User: Which surface of the target does this nanobody cover? The target is a DUF167 domain-containing protein from a Candidatus Saccharibacteria bacterium.

Target: MNVTKVTLTVKPNSKTDLVQKVGDELVVRVKARAVDGKANETVIKLVADYLGLPKTHLQIKRGATGKHKVIEIDT

Starting binder: DVQLQESGGGLVQAGGSLRLSCAASGSVDDFDVMGWWRQAPGKEREFVARIDNGGETILADSVKGRFTISIDSAENTLALQMNRLKPEDTAVYYCFANRGRQYWGQGTQVTVSS

Here is the predicted structure of the unmutated complex.
Amino acid sequence: MNVTKVTLTVKPNSKTDLVQKVGDELVVRVKARAVDGKANETVIKLVADYLGLPKTHLQIKRGATGKHKVIEIDT
Amino acid sequence: DVQLQESGGGLVQAGGSLRLSCAASGSVDDFDVMGWWRQAPGKEREFVARIDNGGETILADSVKGRFTISIDSAENTLALQMNRLKPEDTAVYYCFANRGRQYWGQGTQVTVSS
């Protein structure tokens, strides 16, 4: 996956925390009931773990309060 | 479940080189991301390098120009070539892989003496 930005969809109220690649995007499942700014820290951690990078390499670029987000990766 | 096993660690003098390998029970080509993290005594685990399934690599600033990460599909291993080693590179090095879940190896000790 050769990316400087990652597009993702957050699915709340899931049974487990999980990141799956679907085409060129990620689907991020979280146990939390909401897809607001409070959940962003969990989303960043899950995506960082998935990508094998420190959290400090990732920033939410777009969609901070919605389920459709763009994360920028610092290379 | 996937199991990862590191090898190639040891004692080396500053300026020297080591090559770490990480063997996987599944095919290394099936992971979305593989990489290396390290942990020195009394410190948090620190990112070293990662490689994705397209061959794109990211290395920590502290190792850029000295370390190279690669996948050897023929040997089914992830490798970390470490050149111009410094005492501050001393740590336990852990292999990491992701395919829906995270998998970690048990670690291999690298000790760099001055």

Reply: It covers a helix end and the following loop, target D49 through P54, plus the terminal T75. Binder W37, F47 and I58 gather around target L53, while CDR1 and CDR3 meet the helix end. Numbering runs sequentially along each chain, without an antibody scheme. All structures and binding outcomes here are computed, not measured.

User: Suppose the first trial puts G54->R into the binder. Is that an upgrade?

Reply: No, the prediction is a wash. Neither glycine nor arginine makes lasting target contact from this CDR2 position, so the starting design remains the running best.

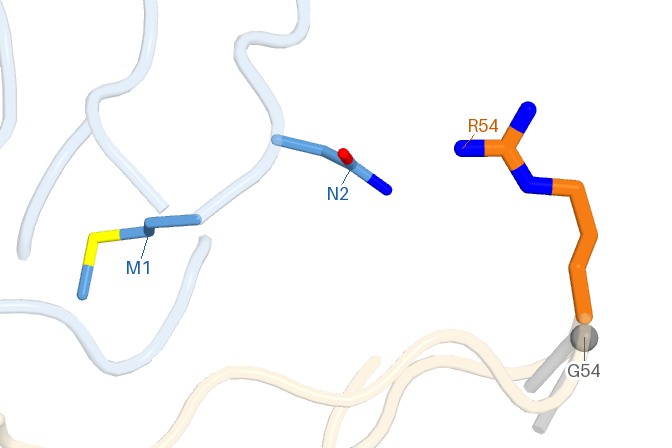
G54->R near target M1 and N2, with old side chains gray, new ones orange and target residues blue. These views use one predicted model apiece and draw its polar contacts as dashes; a bond that most other predictions lack is treated as absent in the text.

User: I only want improvements. Does Q102->Y qualify?

Reply: No, predicted binding drops sharply. The CDR3 glutamine rests against target D49, whereas the tyrosine variant has no reliable pose. The ring may be too bulky there.

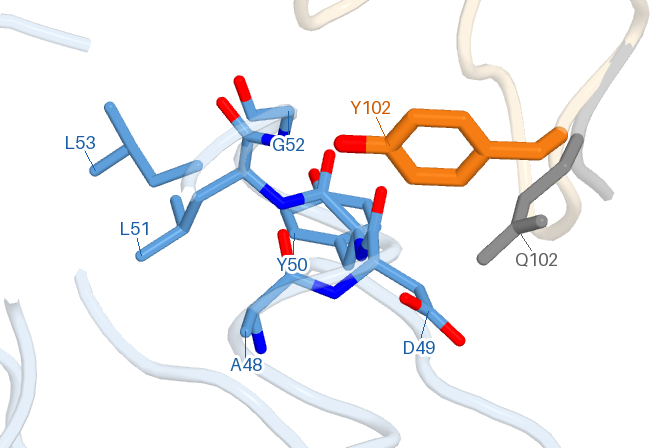
Q102->Y beside target D49 and Y50.

User: What does D32->S/R50->K do to binding?

Reply: Predicted binding becomes much weaker. Binder D32 in CDR1 hydrogen-bonds to target Y50, and binder R50 in CDR2 to the target L51 backbone. Shorter replacements may miss these partners, but the variant's placement is uncertain and neither substitution is isolated.

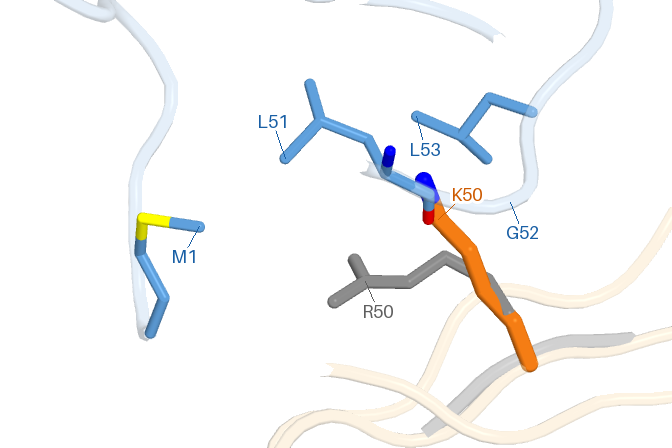
R50->K beside target L51, G52 and L53.

User: Might D32->N/E56->T bind more poorly?

Reply: No, it is expected to bind better and becomes the running best. Binder N32 still lies against target Y50, now hydrogen-bonding to its backbone. Binder V33 gains target G52, while binder N98 stops leaning on target Y50. Position 56 in CDR2 makes no steady contact either way. Shedding two negative charges may help, though the credit cannot be divided.

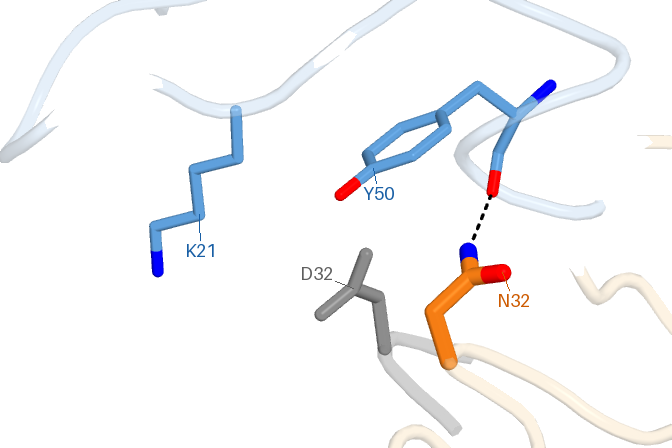
D32->N with target Y50 and K21.

User: How would you classify F96->Y/G100->T?

Reply: Strongly affinity-reducing, by prediction. In CDR3, F96 covers target G52 and G100 only grazes target L18. No dependable pose emerges; the added hydroxyl or the loss of glycine's flexibility could be responsible.

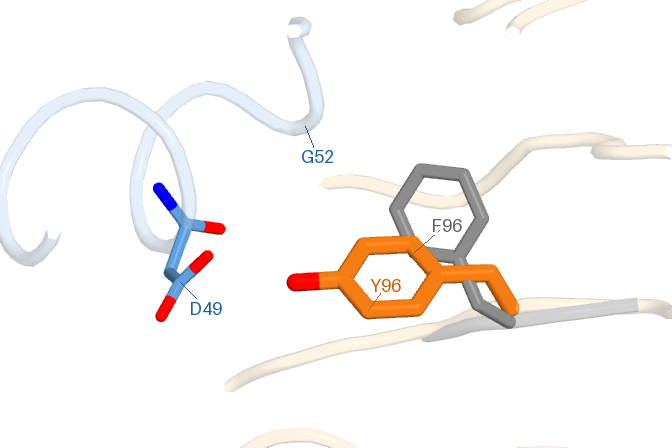
F96->Y near target D49 and G52.

User: Would T56->V/N98->L be an upgrade?

Reply: No, a large predicted downgrade, with no settled pose. Binder T56 has no steady partner, but N98 in CDR3 hydrogen-bonds to the target D49 backbone. Leucine's side chain cannot do that, which may contribute.

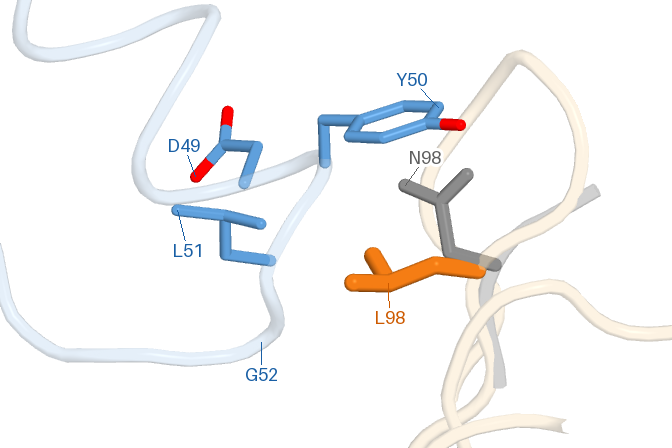
N98->L beside target D49 through G52.

User: Does I58->F/Q102->I count as an improvement?

Reply: No, computed binding falls steeply. Binder I58 in CDR2 nestles against target L53 and T75, and binder Q102 hydrogen-bonds to the target D49 backbone. The variant cannot be placed reliably; crowding at one site or lost polarity at the other might explain it.

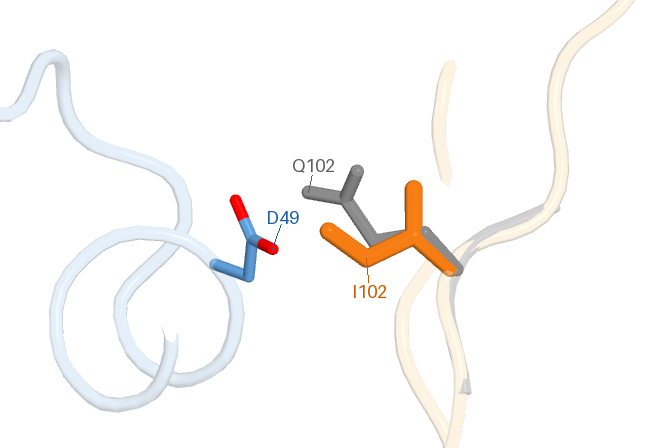
Q102->I beside target D49.

User: What follows from R99->G/Q102->N?

Reply: Predicted binding strengthens, making this the running best. The shorter amide at 102 hydrogen-bonds to target D49 itself rather than its backbone, and binder N98 now presses against D49 too. Binder N32 loses its hydrogen bond, and binder F96 its contact with target G52. Position 99 has no steady contact, though glycine could help CDR3 settle, so either substitution may matter.

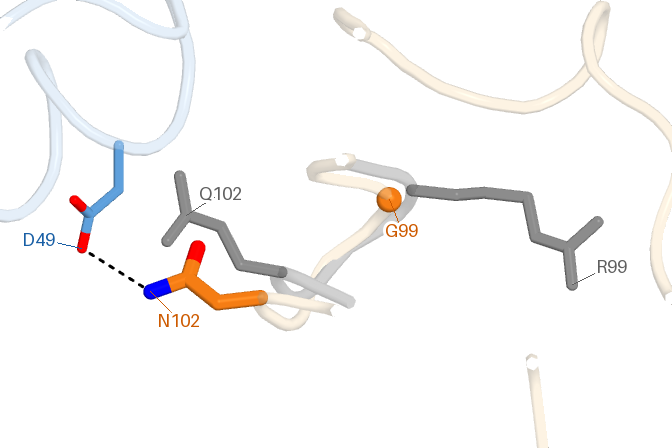
R99->G/Q102->N near target D49.

User: Should I expect poorer binding from V33->F/N102->H?

Reply: Yes, far poorer binding is predicted, without a trustworthy pose. Binder V33 in CDR1 fits against target L51 and G52, and binder N102 bonds to target D49. Rings may overfill either spot.

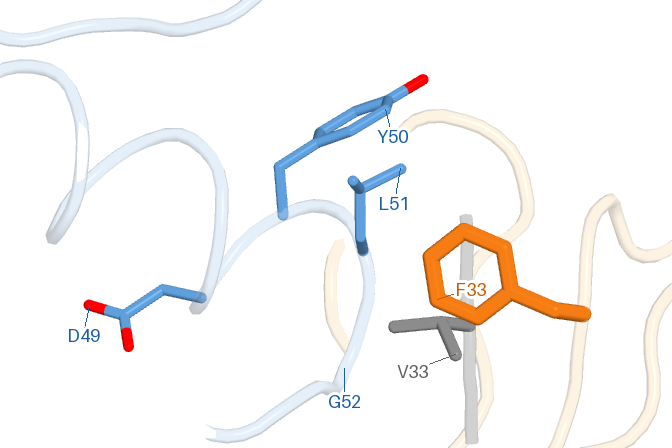
V33->F beside target Y50, L51 and G52.

User: Is V28->I affinity-enhancing, affinity-reducing or neutral?

Reply: Neutral in the prediction. Neither side chain engages the target from this CDR1 position, and valine stays.

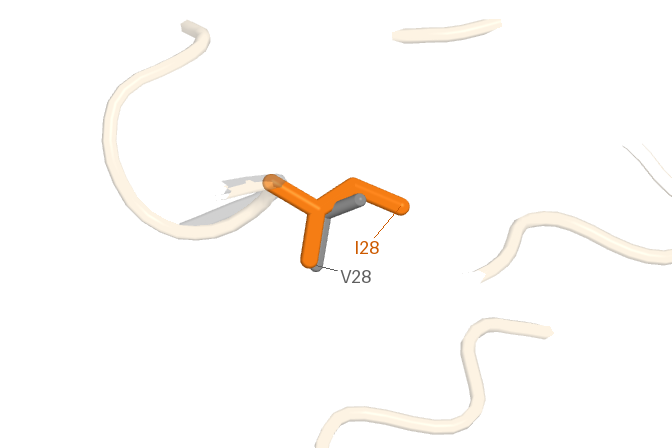
V28->I, with no target residue close enough to draw.

User: Suppose the next trial makes G54->D. An upgrade?

Reply: Yes, a predicted upgrade, and the new running best. Where glycine had no partner, aspartate forms a salt bridge with target K21 and a hydrogen bond to the target M1 backbone. Binder F96 also regains target G52. Negative charge probably suits the nearby lysine, which arginine could not pair with.

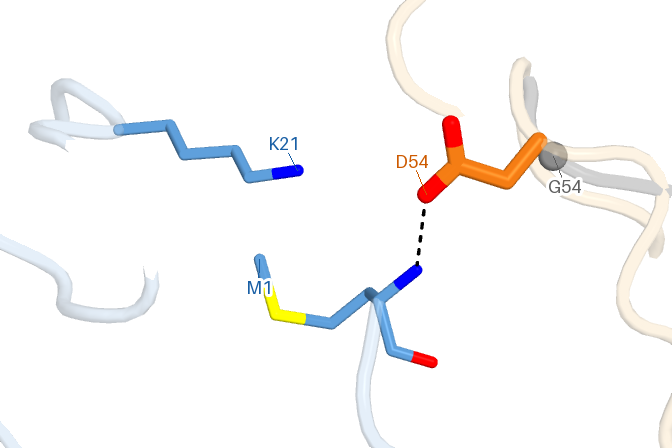
G54->D with target M1 and K21.

User: Does F96->R/N98->Y make the cut?

Reply: No, modelled binding declines greatly and the pose becomes uncertain. Binder F96 covers target G52, and binder N98 sits against target D49 and Y50. Burying a charge or adding bulk could disrupt that fit.

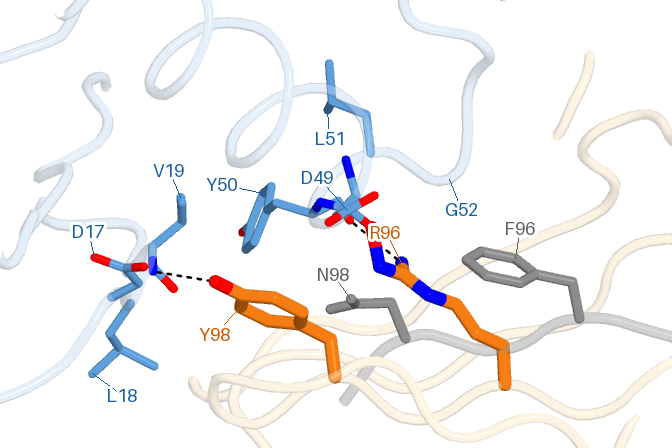
F96->R/N98->Y near target D49 through G52.

User: What is the consequence of N32->Q/I58->L?

Reply: Much weaker predicted binding, with no convincing pose. Binder N32 touches target Y50, while binder I58 now contacts target V3, L53 and T75. Both substitutions preserve the chemistry, suggesting that shape matters at one or both sites.

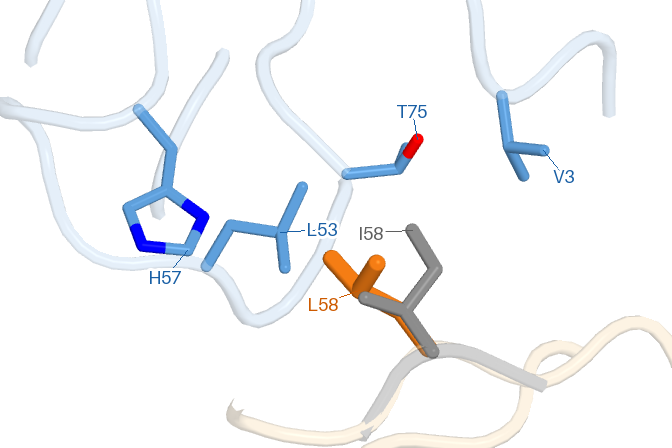
I58->L among target V3, L53 and T75.

User: Might R50->Y/D52->K weaken binding?

Reply: Yes, severely, according to the prediction. Binder R50 bonds to the target L51 backbone and lies along target G52 and L53; binder D52, also in CDR2, bonds to the target M1 backbone. The variant's pose is unresolved, but changing arginine's reach and reversing aspartate's charge plausibly endanger both bonds.

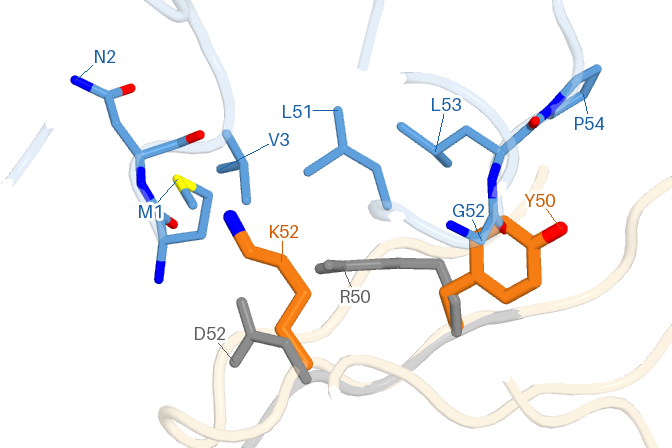
R50->Y/D52->K near target M1, L51 and L53.

User: Where would you class D54->E?

Reply: As neutral for predicted affinity. Glutamate keeps both the target K21 salt bridge and the M1 backbone bond, and binder N32 recovers its bond to the target Y50 backbone. Charge seems to matter more than length here. The running best keeps aspartate.

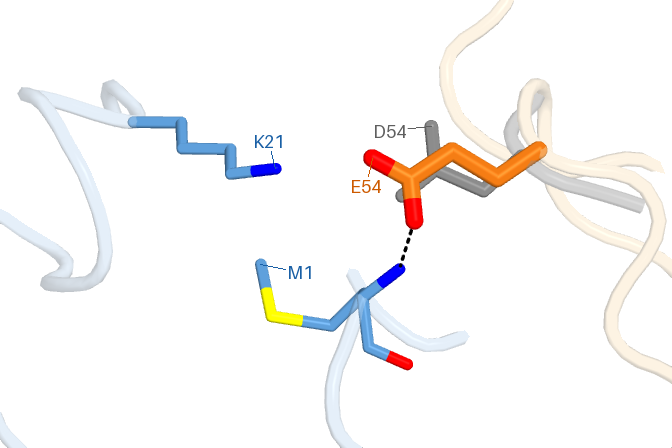
D54->E with target M1 and K21.

User: Would swapping in V33->A/I58->T help?

Reply: No, it is a major predicted downgrade, lacking a reliable pose. Both substitutions remove hydrophobic surface, presumably loosening the fit against target L51 and G52 on one side or V3, L53 and T75 on the other.

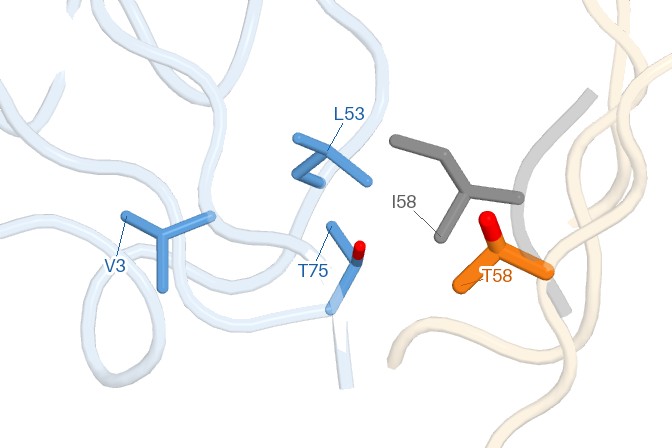
I58->T among target V3, L53 and T75.

User: Does N32->K/I58->V qualify as a gain?

Reply: No, expected binding is far lower, and the placement is doubtful. Lysine puts a long, charged chain where asparagine meets target Y50, and valine trims the side chain touching target L53. Either could be the cause.

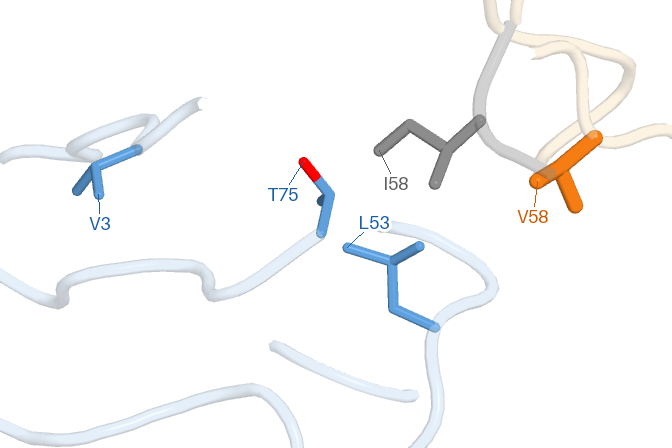
I58->V among target V3, L53 and T75.

User: What effect does D52->W have?

Reply: Predicted binding weakens drastically, leaving no credible pose. Tryptophan replaces the small carboxylate that bonds to the target M1 backbone. This substitution comes alone, so the position clearly matters, perhaps through that bond or through limited room.

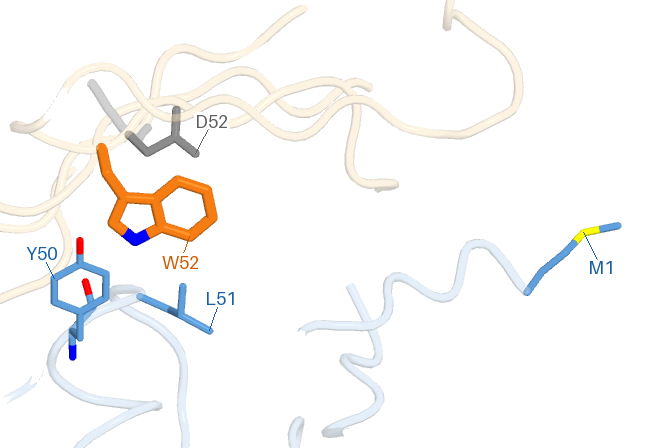
D52->W near target M1, Y50 and L51.

User: Might V33->H bind more poorly?

Reply: Yes, poorer binding is expected. Histidine hydrogen-bonds to the target Y50 and L51 backbones, and binder W37 and N98 gain backbone bonds too. However, position 33 and binder R50 both lose target G52, binder N32 loses target Y50, and binder D54 loses its M1 bond. The larger, polar ring apparently shifts the interface at a cost the new bonds do not repay.

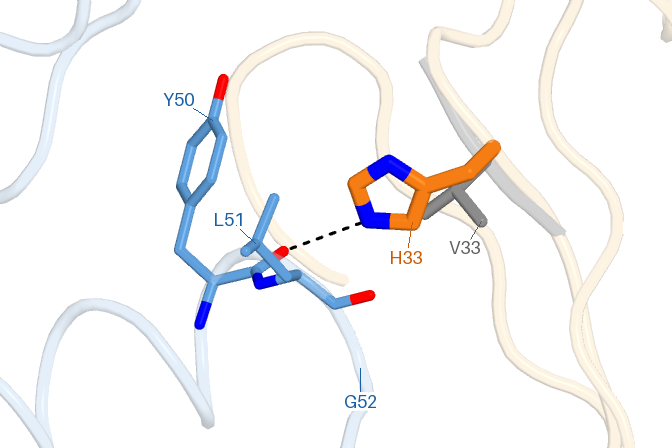
V33->H beside target Y50, L51 and G52.

User: Which design comes out best, and what does this target want?

Reply: The best carries D32->N/G54->D/E56->T/R99->G/Q102->N and is predicted to bind far better than the start, with a confidently modelled interface.

Final binder: DVQLQESGGGLVQAGGSLRLSCAASGSVDDFNVMGWWRQAPGKEREFVARIDNDGTTILADSVKGRFTISIDSAENTLALQMNRLKPEDTAVYYCFANGGRNYWGQGTQVTVSS

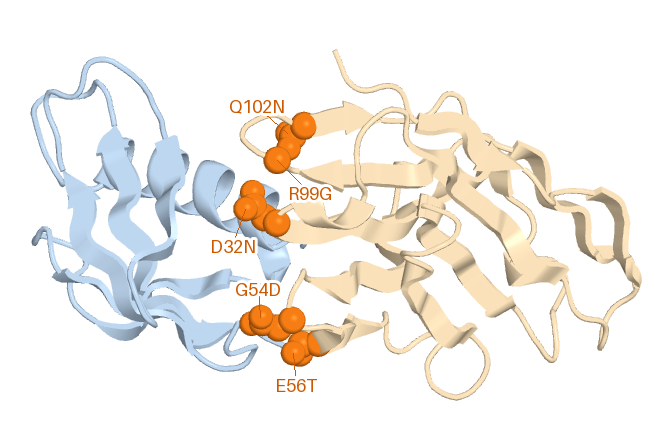
The final complex, with the target pale blue, the binder pale orange and changed side chains as orange spheres.

The predictions favor a close hydrophobic fit at the center: binder V33 and F96 against target G52, W37 and F47 against target L53 and P54, and I58 against target V3, L53 and T75. Binder R50 and K64 add bonds to the target L51 and T75 backbones.

Around that center, they favor compact amides at binder 32, 98 and 102, facing target D49 and Y50. They also favor aspartate at binder 52 for target M1, and either acidic residue at binder 54 for target K21.

They argue against bulky rings at binder 52 and 102 and histidine at 33. Changes at binder 50, 58, 96 and 98 look risky too, although those are tested only in pairs.